Designing a nanobody against a DUF721 domain-containing protein

The target is a DUF721 domain-containing protein from Ignavibacteria, possibly one domain of it: MFKKFGDVFYSDPAFENIRKTIKNAEITEKFHEIFPGLEDHVTVTKFRNGALSLYVDNSVLKHELKTNDQLMINRINTWFKEEVVTEIKFVNKV

The starting nanobody, numbered sequentially along its chain: EVQLQASGGGLVQAGGSLRLSCAASGSGFDILDMAWYRQSPGKERELVAKSFIFSSKYADSVKGRFTISNDAAKNTVDLQMNSLKPEDTAVYYCNAEIKYYGASYAESPDVWGQGTQVTVSS

All structures and binding effects here are computed predictions, not measurements.

Step 1. Problem: The binder's Ile53, in CDR2, rests against target Asn68 and Leu71. How does I53L affect predicted binding? Solution: Hardly at all, so the starting design remains the reference, the best design so far. Leu53 keeps Asn68 but lets go of Leu71. Target Arg75 gains a hydrogen bond to the binder's Leu32 backbone and loses its salt bridge with binder Glu97, changes that may roughly cancel.

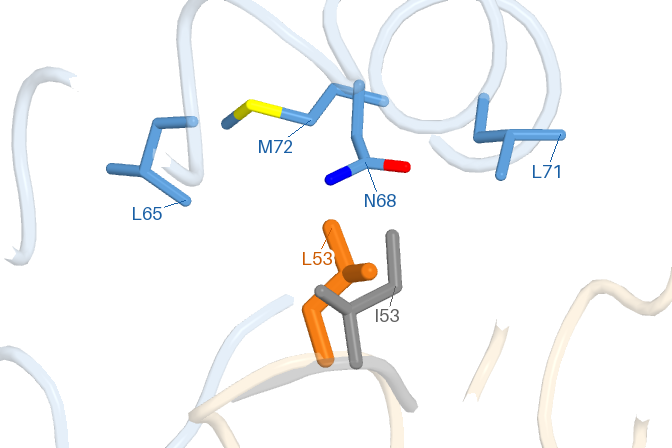
I53L, with the old side chain gray, the new one orange, and target Leu65, Asn68, Leu71 and Met72 blue. These views use one predicted model apiece and draw its polar contacts as dashes; the discussion ignores those that don't recur across predictions.

Step 2. Problem: The binder's Leu32, in CDR1, lies against target Asn74, Arg75 and Thr78. Is L32F predicted to make the binder stick better? Solution: No, modelled binding worsens, and Leu32 stays. Phe32 meets target Arg75 and Trp79, and the pose shifts. Binder Phe54 gains contacts, but Asp30 loses its hold on target Leu71 and Asn74. The ring may be too bulky to sit where leucine does.

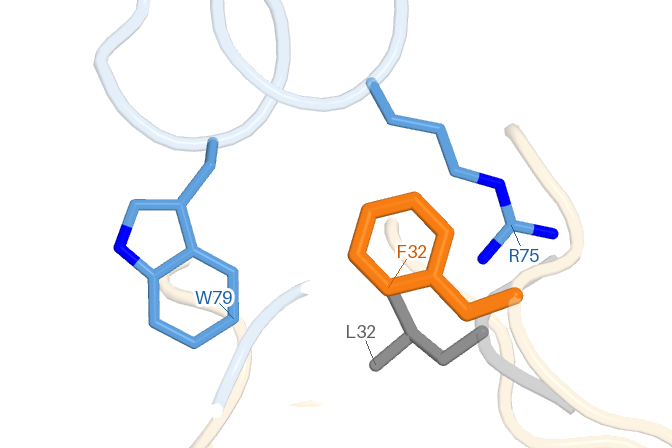
L32F beside target Arg75 and Trp79, with the old binder overlaid on the new pose.

Step 3. Problem: Binder Asp33 forms a salt bridge with target Arg75, and Ala106, in CDR3, grazes target Lys81. Is D33S+A106L expected to keep, gain or lose binding? Solution: It is likely to lose a great deal, and is dropped. No reliable pose emerges. Serine cannot replace the charge that pairs with arginine, a plausible cause, though the two mutations are not separated.

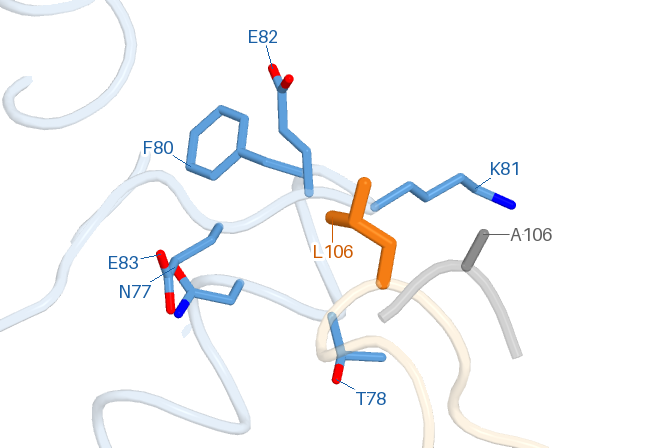
A106L overlaid on the reference pose, near target Asn77, Thr78, Lys81 and Glu82.

Step 4. Problem: Binder Asp33 pairs with the positive charge of target Arg75. What does D33E do to predicted binding? Solution: Very little, and the reference stands. Glu33 keeps the salt bridge and lies against Arg75. Binder Glu97 loses its own bridge, while Ser55 and Lys57 gain contacts with target Leu38 and Pro36, respectively. Charge seems to matter more than length at position 33.

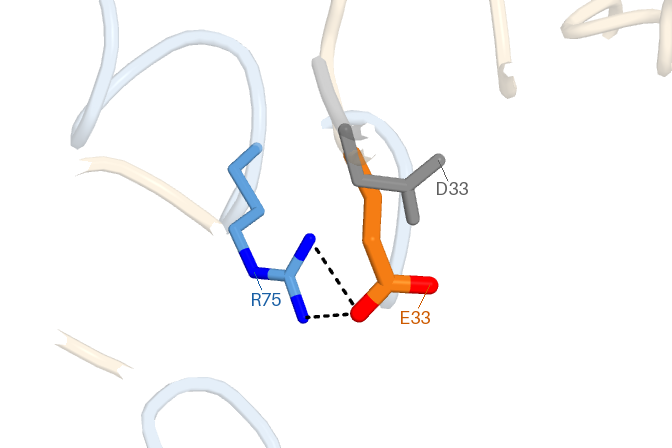
D33E next to target Arg75.

Step 5. Problem: Binder Phe54 touches target Leu61 and Glu64. Binder Tyr105 hydrogen-bonds to target Asn74 and lies across Asn77, Thr78, Lys81, Glu82 and Glu83. Does F54E+Y105M improve modelled binding? Solution: No, it makes it far worse, and neither mutation is kept. The binder cannot be placed with confidence. Glu54 might repel target Glu64, and methionine lacks tyrosine's broad ring and hydroxyl; either could contribute.

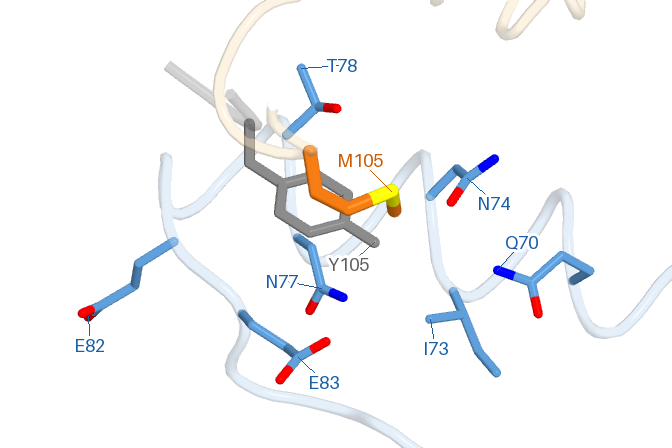
Y105M overlaid on the reference pose, near target Asn74, Asn77, Thr78, Glu82 and Glu83.

Step 6. Problem: Binder Ile31 only brushes target Leu71, while Phe54 leans on target Leu61 and Glu64. Should I31V+F54A keep, gain or lose binding? Solution: It is predicted to gain, and becomes the reference. Val31 makes no lasting contact, and Ala54 just skims target Leu38, Leu61, Glu64 and Leu65. Binder Ile53 now reaches target Glu64, and binder Ser55 reaches Leu38. Removing the ring may let CDR2 settle better, although this step alone cannot assign the credit.

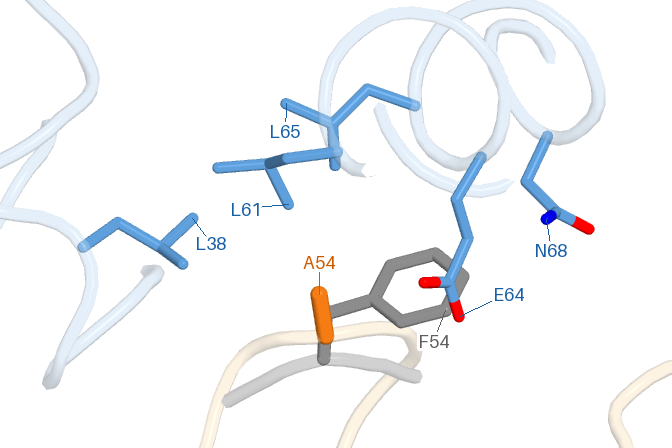
F54A among target Leu38, Leu61, Glu64, Leu65 and Asn68.

Step 7. Problem: Binder Ser55 touches target Phe35 and Leu38 and hydrogen-bonds to the backbone of Pro36, as does the backbone of binder Ser56. How is predicted binding affected by S55T+S56P? Solution: Very negatively, so both serines stay. No dependable pose is found. Proline has no backbone amide hydrogen to donate, and threonine adds a methyl group, so either could disturb the pairing with this target loop.

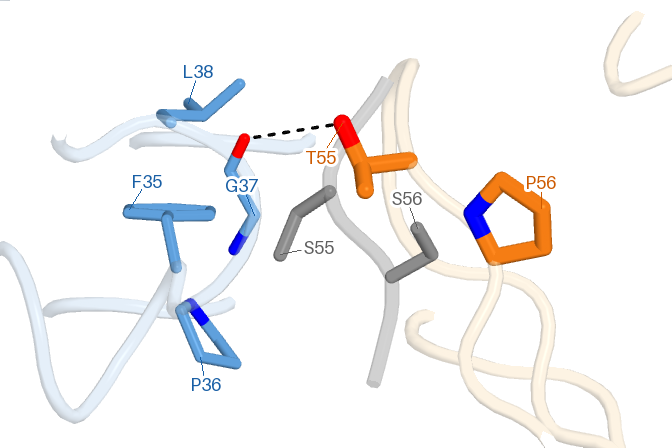
S55T+S56P beside target Phe35, Pro36, Gly37 and Leu38.

Step 8. Problem: Binder Leu32 contacts target Asn74 and Thr78, and Tyr105 covers target Asn77, Thr78 and Lys81 through Glu83. Does L32W+Y105L give a better predicted grip? Solution: No, a far weaker one, and the reference is unchanged. The binder's placement is uncertain. Tryptophan may crowd the target helix, as phenylalanine seems to in step 2, while leucine probably suits tyrosine's polar surroundings poorly.

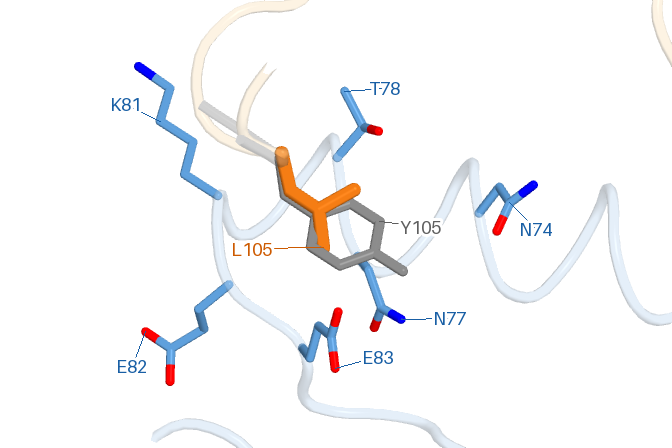
Y105L near target Asn74, Asn77, Thr78, Lys81, Glu82 and Glu83.

Step 9. Problem: Binder Ile53 sits against target Glu64 and Asn68. Is the I53D variant expected to keep, gain or lose binding? Solution: It is likely to lose heavily, and is set aside. There is no trustworthy pose to inspect, but aspartate removes hydrophobic surface and puts a negative charge near Glu64. Since leucine is tolerated in step 1, the position appears to prefer a nonpolar side chain.

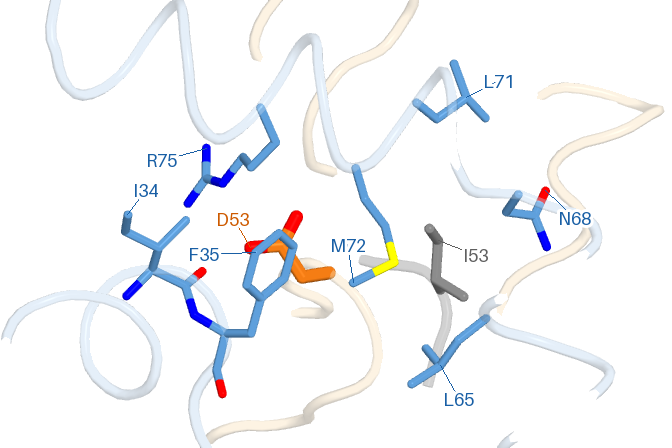
I53D overlaid on the reference pose, near target Phe35, Leu65, Asn68, Leu71 and Met72.

Step 10. Problem: Binder Asp33 makes a salt bridge to target Arg75, and Ile53 contacts target Glu64 and Asn68. How does modelled binding respond to D33I+I53Y? Solution: It falls sharply, and the reference holds. The complex has no well-defined arrangement. Losing the acid, as in step 3, could be enough, but tyrosine may also be too large for position 53.

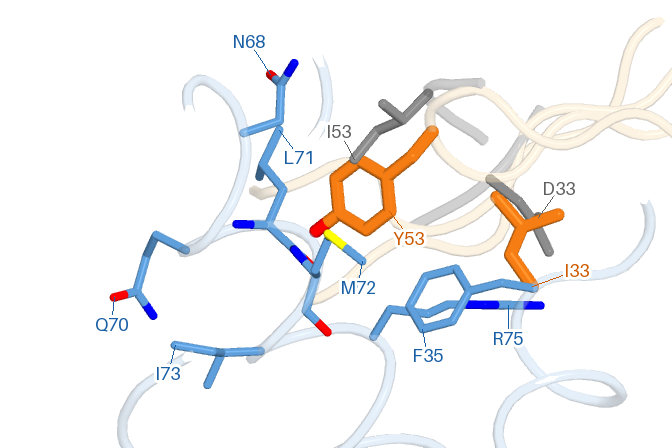
D33I+I53Y overlaid on the reference pose, near target Phe35, Asn68, Leu71, Met72 and Arg75.

Step 11. Problem: Binder Leu32 rests on target Asn74 and Thr78, and binder Glu97 lightly touches Thr78. Is L32F+E97D predicted to make the binder stick better? Solution: No, computed binding is far worse, and the pair is discarded. No convincing pose results. L32F is already unfavorable alone in step 2; shortening the acid at 97 may add to the cost, but the reference has changed since then.

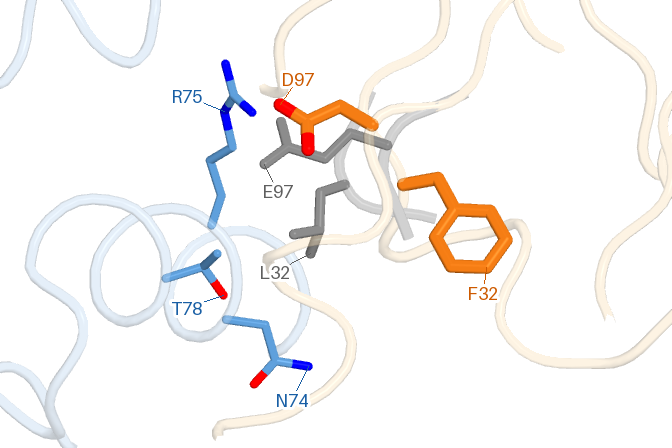
L32F+E97D overlaid on the reference pose, beside target Asn74, Arg75 and Thr78.

Step 12. Problem: Binder Asp30 touches target Leu71 and hydrogen-bonds to Asn74, while Tyr105 spans target Asn77, Thr78 and Lys81 through Glu83. Should D30E+Y105Q keep, gain or lose binding? Solution: A large loss is predicted, so neither mutation carries forward. The pose is unresolved. Glutamate may be too long for the hydrogen bond, and glutamine, though polar, lacks tyrosine's flat packing surface.

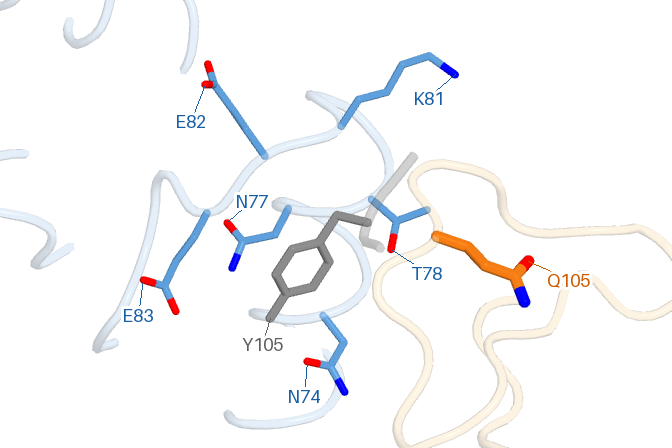
Y105Q overlaid on the reference pose, near target Asn74, Asn77, Thr78 and Lys81 through Glu83.

Step 13. Problem: Binder Ala54 makes only glancing contact with target Leu38, Leu61, Glu64 and Leu65. How does A54F affect predicted binding? Solution: Very negatively, and Ala54 stays. The ring presses against target Leu38, Glu64, Leu65, Asn68 and Met72, but binder Phe52 loses target Phe35, Leu71 and Met72. With Val31 unchanged, this reversal isolates the benefit of alanine. The larger residue apparently makes its contacts at the expense of a neighbor's more valuable ones.

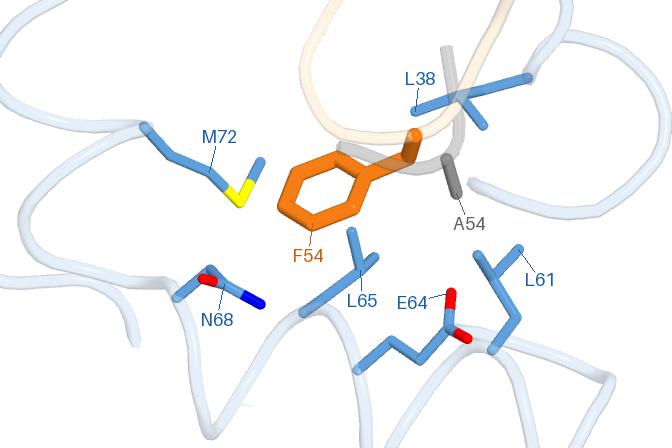
A54F among target Leu38, Leu61, Glu64, Leu65, Asn68 and Met72.

Step 14. Problem: Binder Gly28, in CDR1, has no persistent contact with the target. Does G28N strengthen modelled binding? Solution: Yes, the prediction improves, and this variant becomes the reference. Asn28 makes no steady contact either, so the contacts do not explain the gain.

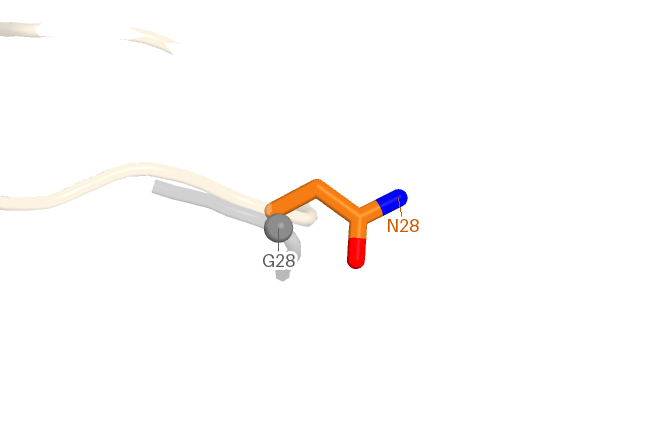
G28N, with no target residue near enough to draw.

Step 15. Problem: Binder Ile53 lies against target Glu64 and Asn68, and Ser56 shares a backbone hydrogen bond with target Pro36. Is I53L+S56T expected to keep, gain or lose binding? Solution: It is likely to gain, and both mutations enter the reference. Leu53 contacts target Leu65 and Asn68, while Thr56 preserves the backbone bond. Exchanging an acidic partner for hydrophobic Leu65 may help. However, I53L alone is neutral in the earlier background of step 1, so neither mutation can claim the gain.

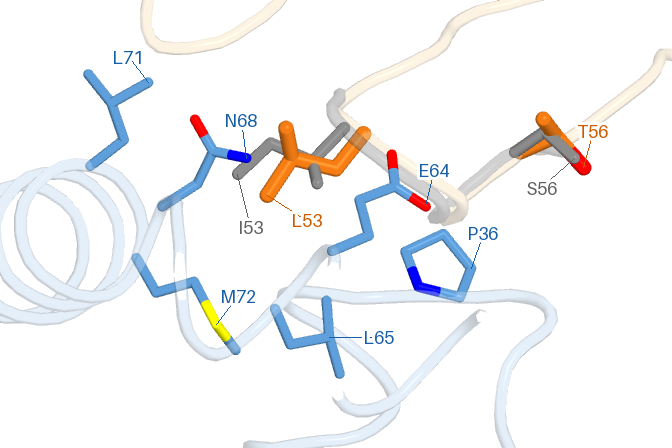
I53L+S56T near target Pro36, Glu64, Leu65 and Asn68.

Step 16. Problem: Binder Asp30 contacts target Leu71 and hydrogen-bonds to Asn74, and Leu53 nestles against target Leu65 and Asn68. What happens to predicted binding with D30M+L53H? Solution: It drops steeply, and the reference is retained. The binder finds no reliable position. Methionine gives up aspartate's strong hydrogen-bond acceptors, and histidine puts a polar ring where aliphatic residues have served; both may hurt.

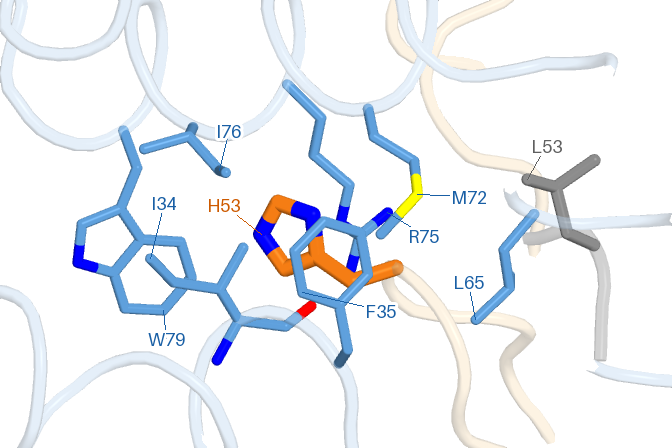
L53H overlaid on the reference pose, near target Phe35, Leu65, Met72 and Arg75.

Step 17. Problem: Binder Ser55 touches target Phe35 and Leu38, and both it and binder Thr56 hydrogen-bond to the backbone of target Pro36. Is S55T+T56A predicted to tighten binding? Solution: No, modelled binding is much weaker, and the variant is dropped. Thr55 lies against Phe35, Pro36 and Leu38, but Ala56 scarcely reaches Pro36 and both hydrogen bonds vanish. Binder Lys57 also loses Pro36. As in step 7, disturbed pairing with the loop is a likely cause, though S55T is never tested alone.

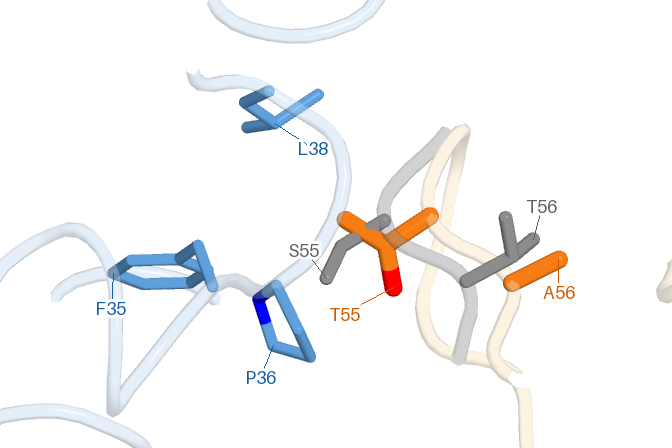
S55T+T56A beside target Phe35, Pro36 and Leu38.

Step 18. Problem: Binder Asp30 engages target Leu71 and Asn74, while binder Lys50 holds a positive charge close to that of target Arg75. Should D30I+K50P keep, gain or lose binding? Solution: A heavy loss is expected, and the reference stays. Ile30 touches Asn74 without the hydrogen bond, and Pro50 has no stable contact. The pose shifts, moving binder Phe52 off Arg75 and onto target Leu65 and Asn68. The lost bond, or backbone distortion by proline, may outweigh any relief from repulsion.

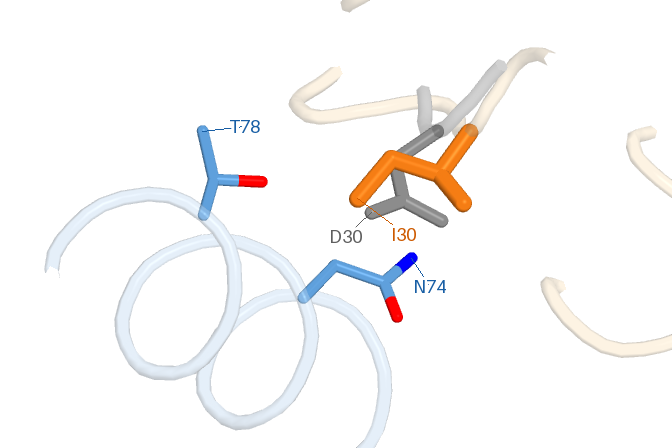
D30I beside target Asn74 and Thr78, with the old binder overlaid on the new pose.

Step 19. Problem: Binder Asp30 rests on target Leu71 and hydrogen-bonds to Asn74, and Ala106 brushes target Lys81. How is predicted binding affected by D30G+A106L? Solution: Negatively, so neither mutation is kept. Gly30 loses both contacts. Leu106 now lies against Lys81 and binder Lys99 reaches Asn74, but these additions apparently fail to compensate.

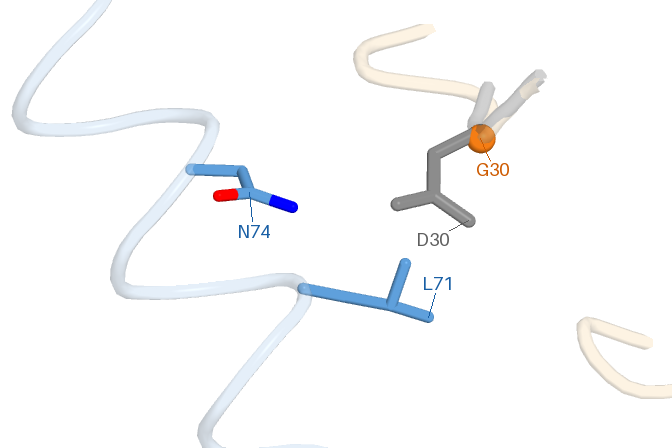
D30G beside target Leu71 and Asn74.

The best design overall comes from step 15 and carries G28N+I31V+I53L+F54A+S56T. It has a confidently modelled interface and is predicted to bind far better than the start. Its sequence is: EVQLQASGGGLVQAGGSLRLSCAASGSNFDVLDMAWYRQSPGKERELVAKSFLASTKYADSVKGRFTISNDAAKNTVDLQMNSLKPEDTAVYYCNAEIKYYGASYAESPDVWGQGTQVTVSS

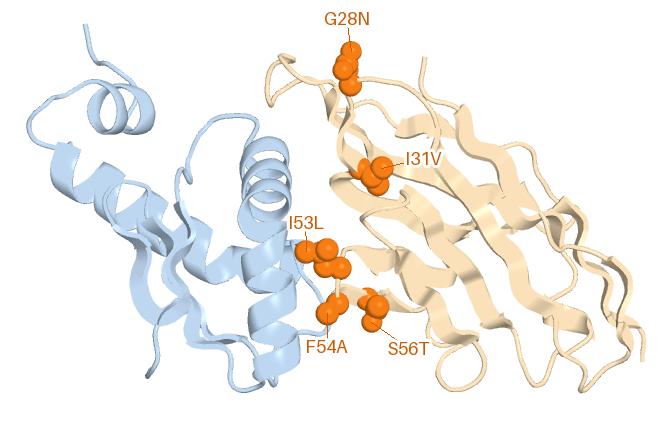
The whole final complex, with the target pale blue, the binder pale orange and the side chains that differ from the start as orange spheres.

The predictions favor a binder that holds both the target's helical surface around Arg75 and its loop around Pro36. In CDR1, that means Asp30 to hydrogen-bond with target Asn74, leucine at 32, and an acid at 33, either aspartate or glutamate, to pair with target Arg75. Asparagine at 28 also helps, for reasons the contacts do not reveal.

In CDR2, they favor Phe52 against target Phe35, Leu71, Met72 and Arg75, leucine or isoleucine at 53, and a small alanine at 54, which seems to leave Phe52 room. Ser55 and the backbone of serine or threonine at 56 supply hydrogen bonds to target Pro36. In CDR3, Tyr105 covers target Asn77, Thr78 and Lys81 through Glu83.

The clearest things to avoid in the binder are phenylalanine at 32 or 54 and aspartate at 53. Variants that replace Asp30, Ser55 or Tyr105, remove the charge at 33, or put proline at 50 or 56 also lose predicted binding, although each carries a second mutation that may share the blame.